Side-chain changes in a nanobody against a STAS domain protein

Target, a STAS domain-containing protein from Micromonosporaceae (possibly one domain of it): MTTATVDVTTSSDGTLVIHPLGRLDAEDTIGLRRTVVRAIRHDRPLRLVLDLTDAVDLDPINLGTLAAACHLGDDHQVAVFLDHRSPALAERLHAAGVPRHRLRHVS

Starting binder, a nanobody (VHH) of 121 residues: QVQLVESGGGSVQAGGSLRLSCAASGYTLSNAIVAWFRQAPGKGDERVAVIVVSSGRTNYADSVKGRFTISQDNAKNTVYLQMNSLKPEDTALYYCASLYSVGPYDWQLNWGQGTQVTVSS

Predicted complex (target, then binder):
């Protein structure tokens, strides 16, 4: 993962936001995983949002990485939410192991 | 109208103890996740303790394990941080935050203003 493909910001309410931009192929998975793991294990916000609203195409390995992030969050008391605009993407994420209550539809 | 208010900070000698309080008004903490954070001069924020109020599950930063205890009193709508064996490196602004549900997909994140803890050698 490079800084050009994943943004990390803090929203005005203090939520940590990880924002993948564009296409996330299999090569991007290592960087995405590192960013998410650092946020959960070291930064440890109360809420972490994975903002997928600008993610265009997600290789299936990235779906597994995002599902693992939810479980890691539960282990570290970090509430992980995945924001999306695509019901199709949400169904793929759910099939990969993301609980429905972590999936937030953003209009 | 919702608020988190910290109290209990102050100055103490190394080896001493303090108890911080994080009291909520305008909402109940019974279904919240509540955490204490600290910011020391020249350092980023550190989450020192967290409690899932509904289950009582807790977790601690390695730097405070065995010395700090987070607890709850639901009757007072308050979460506490008991800080024992304080060290000068525990000097920081301590603040609490809560994440609580107002609906199945609607969670609110609230922050307190902070209370200063100063530990002198």
């Amino acid at each position: 993962m490079t800084t050009a493909t994943v943004d990390v910001t803090t929203s005005s309410d203090g939520t940590l936001v990880i924002h993948p931009l564009g296409r996330l192929d299999a090569e991007d998975t290592i960087g995405l995983r590192r960013t998410v793991v650092r946020a959960i294990r070291h930064d440890r916000p109360l809420r972490l949002v994975l903002d997928l609203t600008d993610a265009v195409d997600l290789d299936p390995i990235n779906l597994g990485t995002l599902a693992a992030a939810c479980h890691l969050g539960d282990d570290h008391q970090v509430a992980v939410f995945l924001d999306h605009r695509s019901p199709a993407l949400a169904e793929r994420l759910h099939a990969a192991g993301v609980p429905r209550h972590r999936l937030r539809h953003v209009s | 109208q919702v608020q988190l208010v910290e109290s209990g900070g102050g100055s103490v000698q190394a080896g001493g103890s303090l108890r911080l309080s994080c009291a909520a008004s305008g909402y109940t903490l019974s279904n919240a996740i509540v955490a204490w954070f600290r910011q020391a001069p020249g350092k980023g924020d550190e989450r020192v303790a967290v409690i899932v109020v509904s289950s009582g599950r807790t977790n601690y930063a390695d730097s405070v394990k065995g010395r700090f205890t987070i607890s709850q009193d639901n009757a007072k709508n308050t979460v506490y941080l008991q800080m024992n064996s304080l060290k000068p490196e525990d000097t920081a602004l301590y603040y609490c935050a809560s994440l609580y549900s107002v609906g199945p997909y609607d969670w609110q994140l609230n922050w307190g203003q902070g209370t200063q803890v100063t530990v002198s050698s």

Residues are numbered sequentially along each chain, not by an antibody scheme. The target site includes loop residues Asp13, Arg44, Leu46 and Gln77, strand residues Arg47, Phe81 and Arg104, and helical Asp75, His76 and His101. At the start, the binder's Ile33, Ala35, Phe37, Leu99 and Leu109 gather around target Leu46, while its Val50 and Asn59 meet target Gln77. Every structure and every verdict on binding here is computed, not measured.

Trial 1. The likely effect of p.Ile33Lys with p.Leu109Thr is that predicted binding gets much weaker. Binder Ile33 in CDR1 and Leu109 in CDR3 both rest against target Leu46, and Leu109 also meets target Arg47. The variant cannot be placed reliably on the target. A charge and a small polar group plausibly make poor partners for a leucine. The starting design remains the current lead.

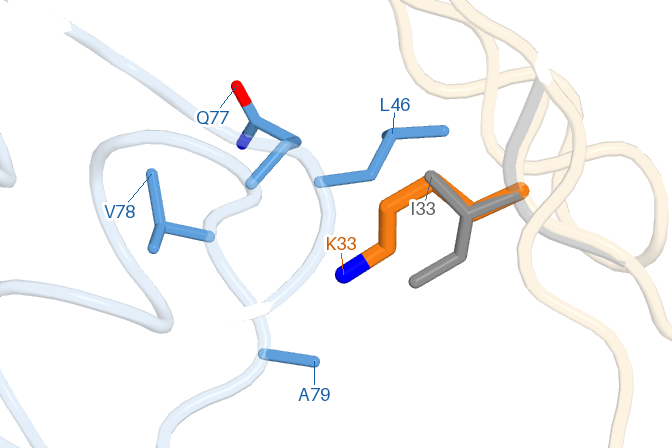
The p.Ile33Lys change, overlaid on the earlier pose near target Leu46 and Gln77, with the old side chain gray, the new one orange and target residues blue. Dashes in these pictures mark polar contacts in a single prediction; a bond that most other predictions lack is treated as absent in the text.

Trial 2. If you make p.Val50Arg and p.Asn59Lys, predicted binding goes down sharply. In CDR2, Val50 lies against target Gln77 and Asn59 hydrogen-bonds to it. No dependable pose emerges for the variant. Long cationic chains may fit badly where compact, neutral ones served. Neither change is kept.

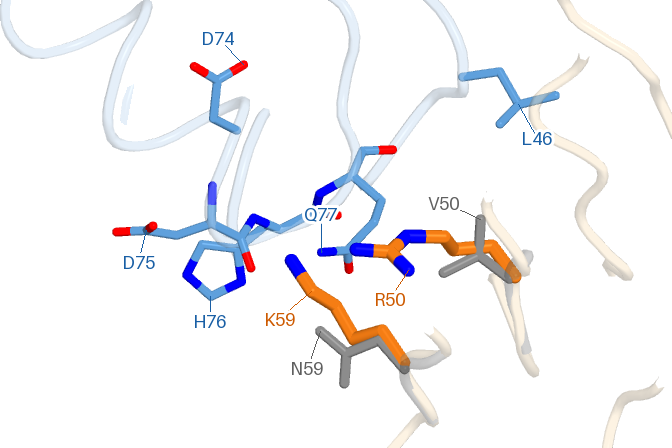
The p.Val50Arg and p.Asn59Lys changes, overlaid on the earlier pose near target Asp75, His76 and Gln77.

Trial 3. Here is the call for p.Arg57Asn with p.Leu99Phe: predicted binding is far down. Binder Arg57 in CDR2 only grazes target Asp74, Asp75 and Gln77, whereas Leu99 in CDR3 sits against target Leu46 and Arg47. The variant's placement is uncertain. A rigid ring may crowd the leucine's space, though losing a positive charge near the aspartates could also matter. The current lead stands.

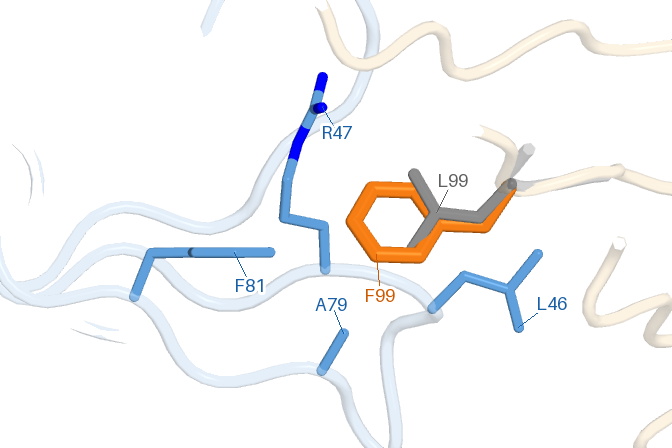
The p.Leu99Phe change, overlaid on the earlier pose near target Leu46, Arg47 and Phe81.

Trial 4. The expected effect of p.Arg57Gly with p.Ser98Gly is that binding gets weaker. Gly57 gives up the arginine's light touch on target Asp74, Asp75 and Gln77. In CDR3, Gly98 skims target Leu46 just as serine does. The cost may come from lost electrostatic attraction or from glycine loosening the loops. Both changes are dropped.

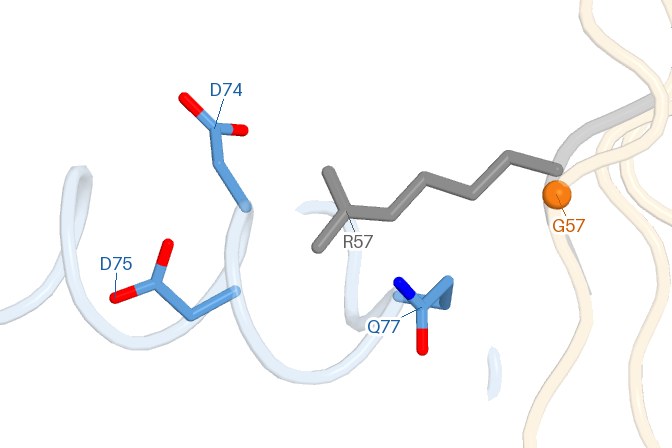
The p.Arg57Gly change beside target Asp74, Asp75 and Gln77.

Trial 5. If you make p.Ser98Asn and p.Leu109Gln, modelled binding falls steeply. Binder Ser98 is marginal to the interface, but Leu109 lies against target Leu46 and Arg47, and the variant finds no trustworthy pose. As with threonine in trial 1, a polar group at 109 may spoil a hydrophobic contact, although neither is tested alone. The current lead is unchanged.

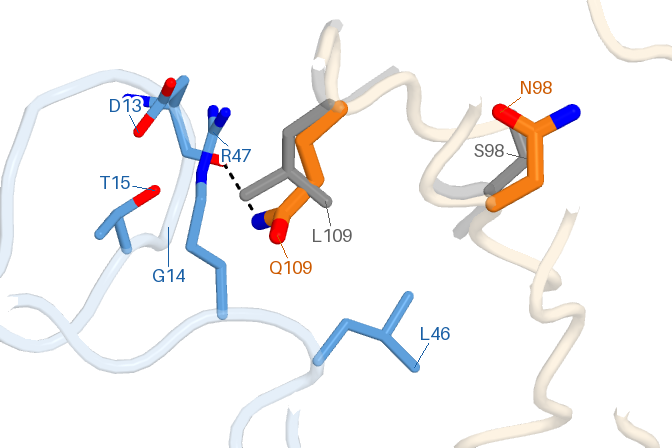
The p.Ser98Asn and p.Leu109Gln changes near target Asp13, Leu46 and Arg47.

Trial 6. The call for p.Ser98Gly with p.Leu99Ile is that predicted binding is far down. The model no longer settles on a binding arrangement. Gly98 also appears in the milder loss of trial 4, so suspicion falls on Ile99, whose branch next to the backbone may upset the fit that leucine has with target Leu46 and Arg47. The pair is discarded.

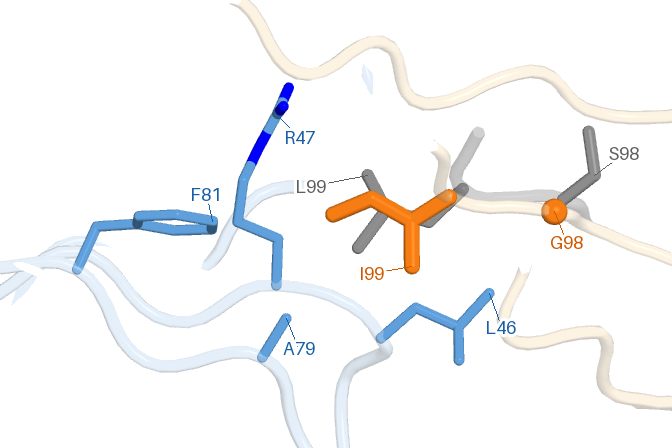
The p.Ser98Gly and p.Leu99Ile changes near target Leu46, Arg47 and Phe81.

Trial 7. The likely effect of p.Ser98Tyr with p.Leu99Ile is that predicted binding gets much weaker. Again the pose is unresolved. Ile99 now fares badly beside both a tiny and a bulky neighbour, which suggests that hydrophobicity alone is not enough against target Leu46 and Arg47. The starting design still leads.

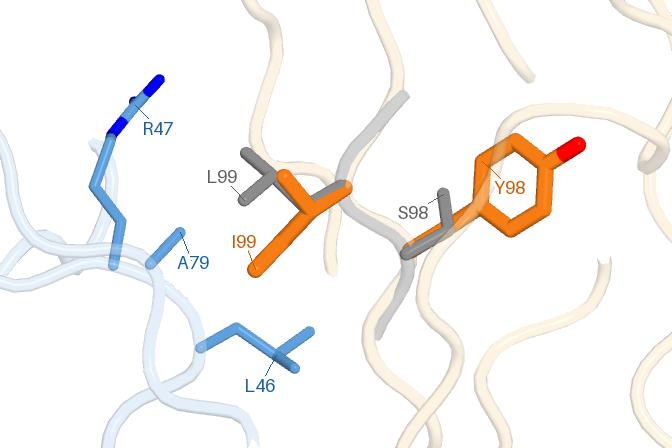
The p.Ser98Tyr and p.Leu99Ile changes, overlaid on the earlier pose near target Leu46, Arg47 and Ala79.

Trial 8. If you make p.Ala35Leu and p.Ser98Ala, computed binding drops a long way. Binder Ala35 in CDR1 already touches target Leu46 with just a methyl group, while Ser98 only brushes it. The variant has no reliable placement, perhaps because leucine at 35 fills room that the target's leucine needs. Neither change carries forward.

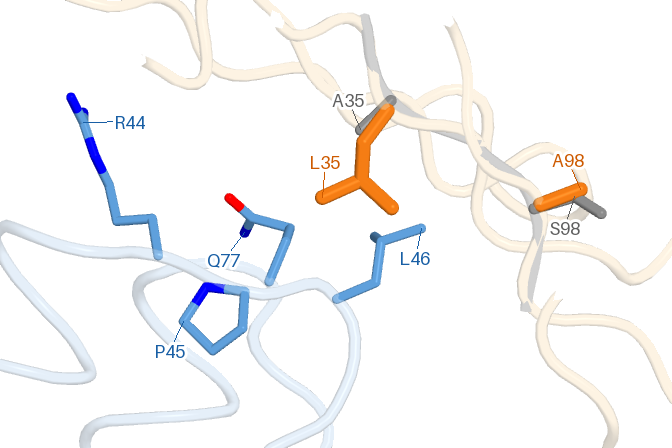
The p.Ala35Leu and p.Ser98Ala changes, overlaid on the earlier pose near target Pro45, Leu46 and Gln77.

Trial 9. Here is the call for p.Ser55Thr with p.Leu109Ile: predicted binding is up. Position 55 in CDR2 makes no lasting contact with either side chain. Ile109 keeps the leucine's contacts with target Leu46 and Arg47 and also reaches target Asp13, while framework Trp111 loses its contact with target Gly14. The wider reach of a still hydrophobic side chain is a plausible cause, though the changes are not separated. This variant becomes the current lead.

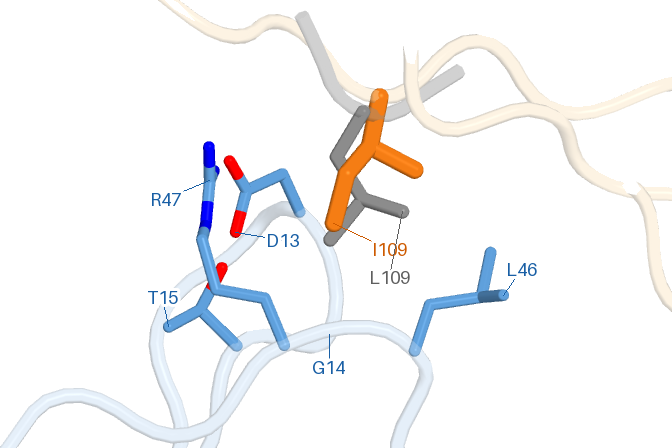
The p.Leu109Ile change beside target Asp13, Leu46 and Arg47.

Trial 10. The expected effect of p.Arg57Lys with p.Tyr105Leu is that binding gets stronger. Lys57 preserves the positive charge and the glancing contact with target Asp74, Asp75 and Gln77. In CDR3, Tyr105 touches target His101 in the starting model, but in the current lead it only skims target Arg100, Leu103 and Arg104. Leu105 settles against His101, suggesting that the smaller aliphatic chain sits better on this helix. Both changes join the current lead.

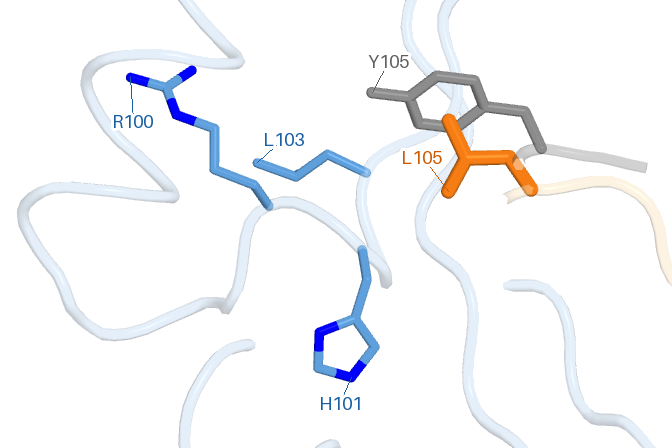
The p.Tyr105Leu change beside target Arg100, His101 and Leu103.

Trial 11. If you make p.Lys57Arg and p.Trp107Glu, predicted binding goes down. Arg57 makes the same faint contacts as lysine. In CDR3, Glu107 retains the tryptophan's backbone hydrogen bond to target Arg47 and its contact with target Phe81, and adds a salt bridge to target Arg104. An exposed ion pair may not repay the loss of a broad aromatic surface, but the reversal at 57 could contribute. The current lead holds.

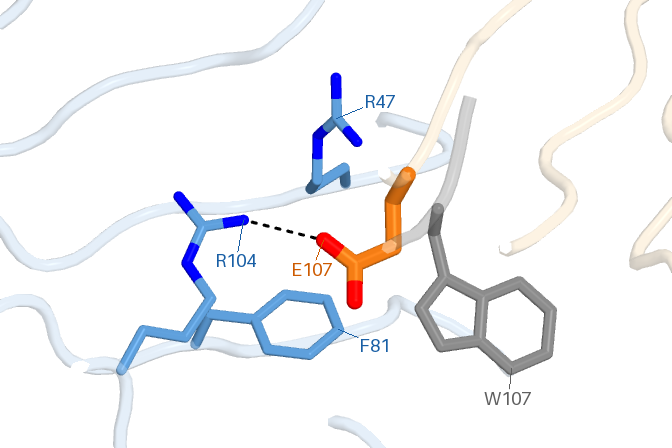
The p.Trp107Glu change beside target Arg47, Phe81 and Arg104.

Trial 12. The call for p.Asn59Tyr with p.Ser98Gly is that modelled binding is sharply down. Tyr59 leans on target Gln77 without the asparagine's hydrogen bond, and Gly98 remains barely in reach of target Leu46. Binder Arg47 gains contact with Gln77, but binder Ile33 comes away from Leu46. The ring seems to trade a specific polar bond for a poorer overall fit, with glycine's share unknown. Both are rejected.

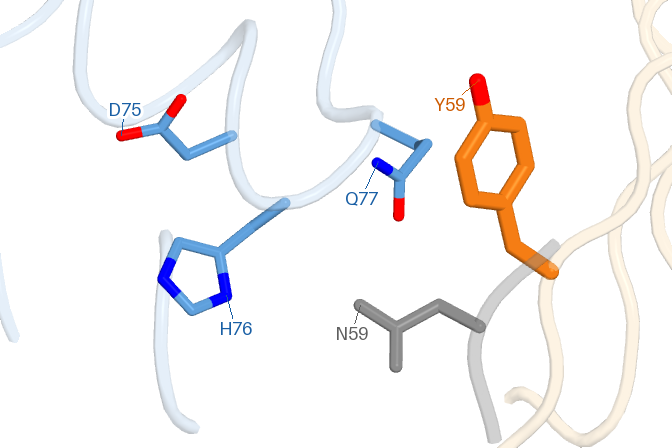
The p.Asn59Tyr change beside target Asp75, His76 and Gln77.

Trial 13. The likely effect of p.Leu105Ile with p.Ile109Val is that predicted binding gets weaker. Ile105 leaves target His101 and only brushes target Leu103 and Arg104. Val109, a carbon shorter than isoleucine, keeps target Asp13 but loses target Leu46 and Arg47. Both changes are conservative, yet each gives up packing, so shape and reach appear to matter. The current lead stays.

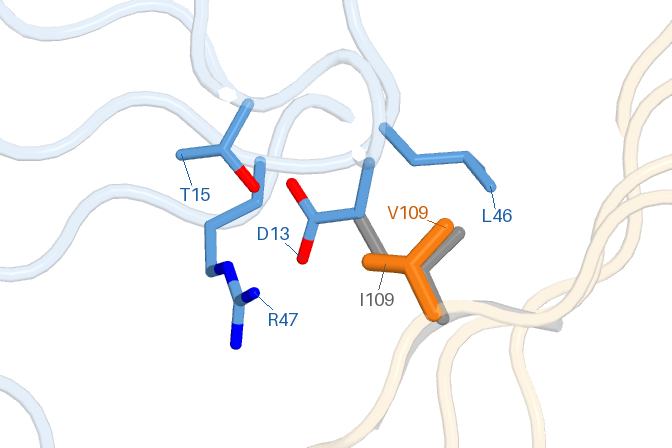
The p.Ile109Val change beside target Asp13, Leu46 and Arg47.

Trial 14. If you make p.Ser98Phe and p.Trp107Asp, computed binding goes down. Despite its size, Phe98 hardly meets target Leu46. Asp107 keeps the backbone hydrogen bond to target Arg47 and still touches target Phe81, without forming a salt bridge. As in trial 11, a small acid may cover this surface less well than tryptophan. Neither change is retained.

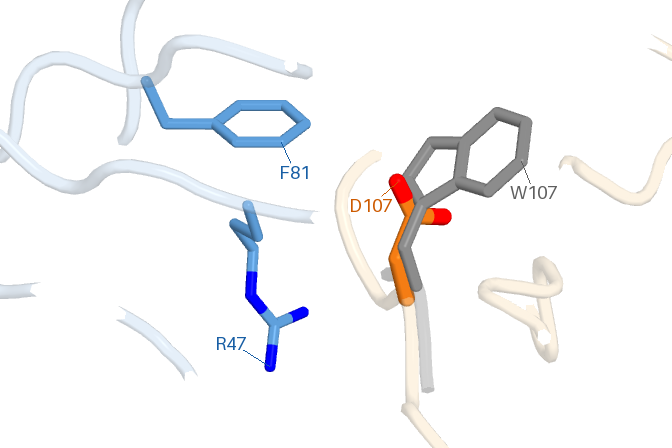
The p.Trp107Asp change beside target Arg47 and Phe81.

Trial 15. Here is the call for p.Ser98Val with p.Leu99Asp: predicted binding is far down. Binder Ser98 is peripheral, whereas Leu99 presses against target Leu46, and the variant yields no credible pose. Burying a carboxylate against a leucine is probably costly, even with target Arg47 nearby. The current lead is kept.

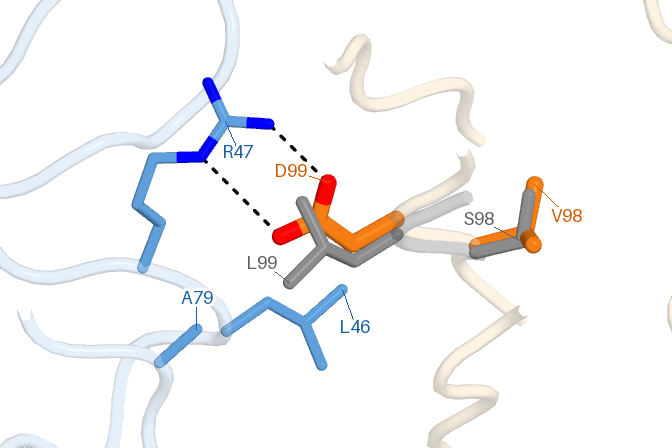
The p.Ser98Val and p.Leu99Asp changes near target Leu46, Arg47 and Ala79.

Trial 16. The expected effect of p.Val50Ala with p.Ile109Leu is that binding gets weaker. Ala50 still touches target Gln77, but Leu109 holds only target Leu46, losing target Asp13 and Arg47. Binder Asn59 moves its hydrogen bond from Gln77 to target Arg44, and binder Arg47 gains one to the backbone of Arg44. These new bonds apparently do not make up for the losses. The result agrees with isoleucine suiting position 109, and both changes are set aside.

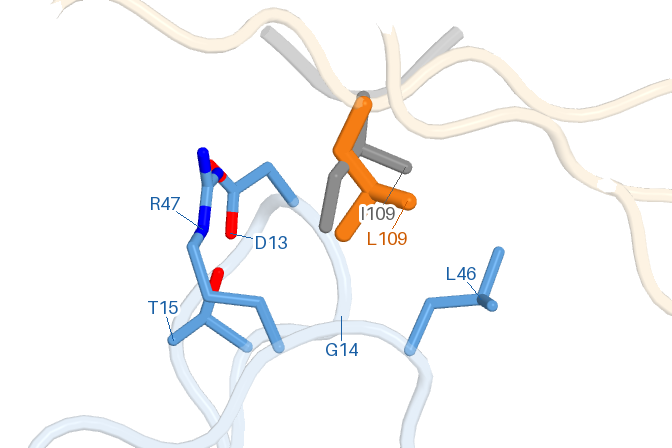
The p.Ile109Leu change beside target Asp13, Leu46 and Arg47.

Trial 17. If you make p.Val52Asn and p.Val53Thr, predicted binding goes up. In CDR2, Asn52 touches target Gln77 more lightly than valine does, and position 53 stays clear of the target. Elsewhere, binder Asn59 gains a hydrogen bond to the backbone of target Asp75, while binder Ala35 loses contact with target Leu46. The changed residues' own contacts do not explain the gain, which may reflect a small shift of the loop. This variant becomes the current lead.

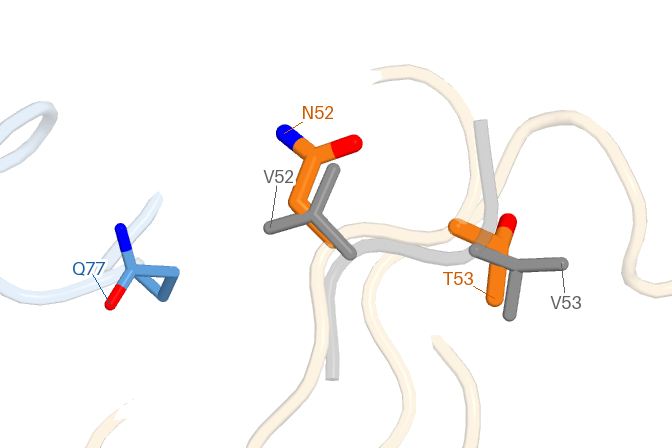
The p.Val52Asn and p.Val53Thr changes near target Gln77.

Trial 18. The call for p.Ser98Phe with p.Leu99Ala is that modelled binding is far down. Phe98 again only grazes target Leu46. Ala99 keeps Leu46 but no longer reaches target Arg47, while binder Ile33 loses Leu46 and binder Ile109 loses target Asp13. Shortening residue 99 seems to unsettle the surrounding cluster, and the milder loss with Phe98 in trial 14 fits that reading. The current lead is unchanged.

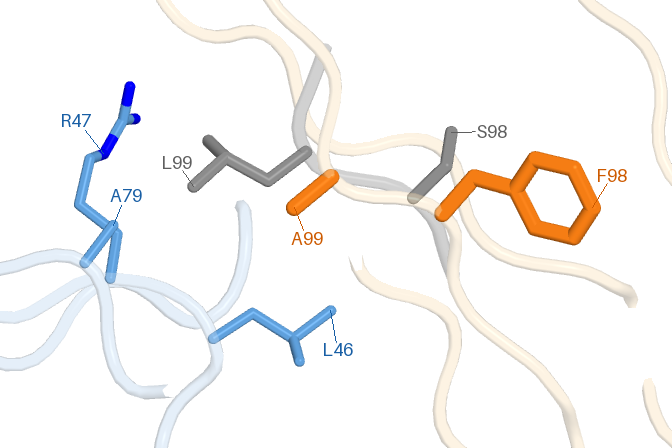
The p.Ser98Phe and p.Leu99Ala changes near target Leu46, Arg47 and Ala79.

The best design overall comes from trial 17 and carries p.Val52Asn, p.Val53Thr, p.Ser55Thr, p.Arg57Lys, p.Tyr105Leu and p.Leu109Ile. It is predicted to bind far more strongly than the starting design, with a confidently modelled interface.

Final sequence: QVQLVESGGGSVQAGGSLRLSCAASGYTLSNAIVAWFRQAPGKGDERVAVINTSTGKTNYADSVKGRFTISQDNAKNTVYLQMNSLKPEDTALYYCASLYSVGPLDWQINWGQGTQVTVSS

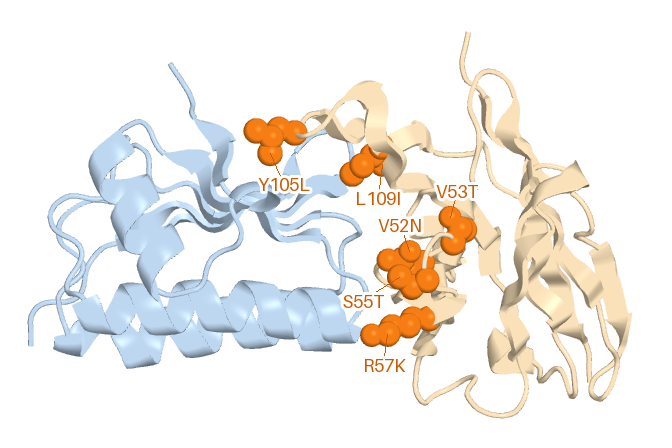
The whole final complex, with the target pale blue, the binder pale orange and side chains that differ from the start as orange spheres.

The predictions favor a closely fitted hydrophobic cluster around target Leu46, formed by binder Ile33, Phe37, Leu99 and Ile109, with a small residue at 35. Every variant replacing Leu99 fares much worse, whether the substitute is aromatic, smaller, acidic or differently branched. At 109 they favor isoleucine, which spans target Asp13, Leu46 and Arg47. Further along the site, they favor binder Leu105 against target His101 and binder Trp107 against target Phe81.

Around target Gln77, they favor compact, neutral Val50 and Asn59 on the binder, the latter hydrogen-bonding to Gln77 and the backbone of target Asp75. Lys57 and polar residues at 52, 53 and 55 accompany gains but make little direct contact. The binder's framework, untested here, adds hydrogen bonds from its Arg47 to the backbone of target His76 and Gln77, despite lying near the like-charged target Arg44, and from its Trp111 to the backbone of target Asp13.

Because changes always come in pairs, these single-position preferences are inferences. Taken together, the predictions argue against charged or polar replacements in the cluster around target Leu46, bulk at binder positions 35, 50 or 59, acids in place of Trp107, and replacing Ser98, which never accompanies a gain.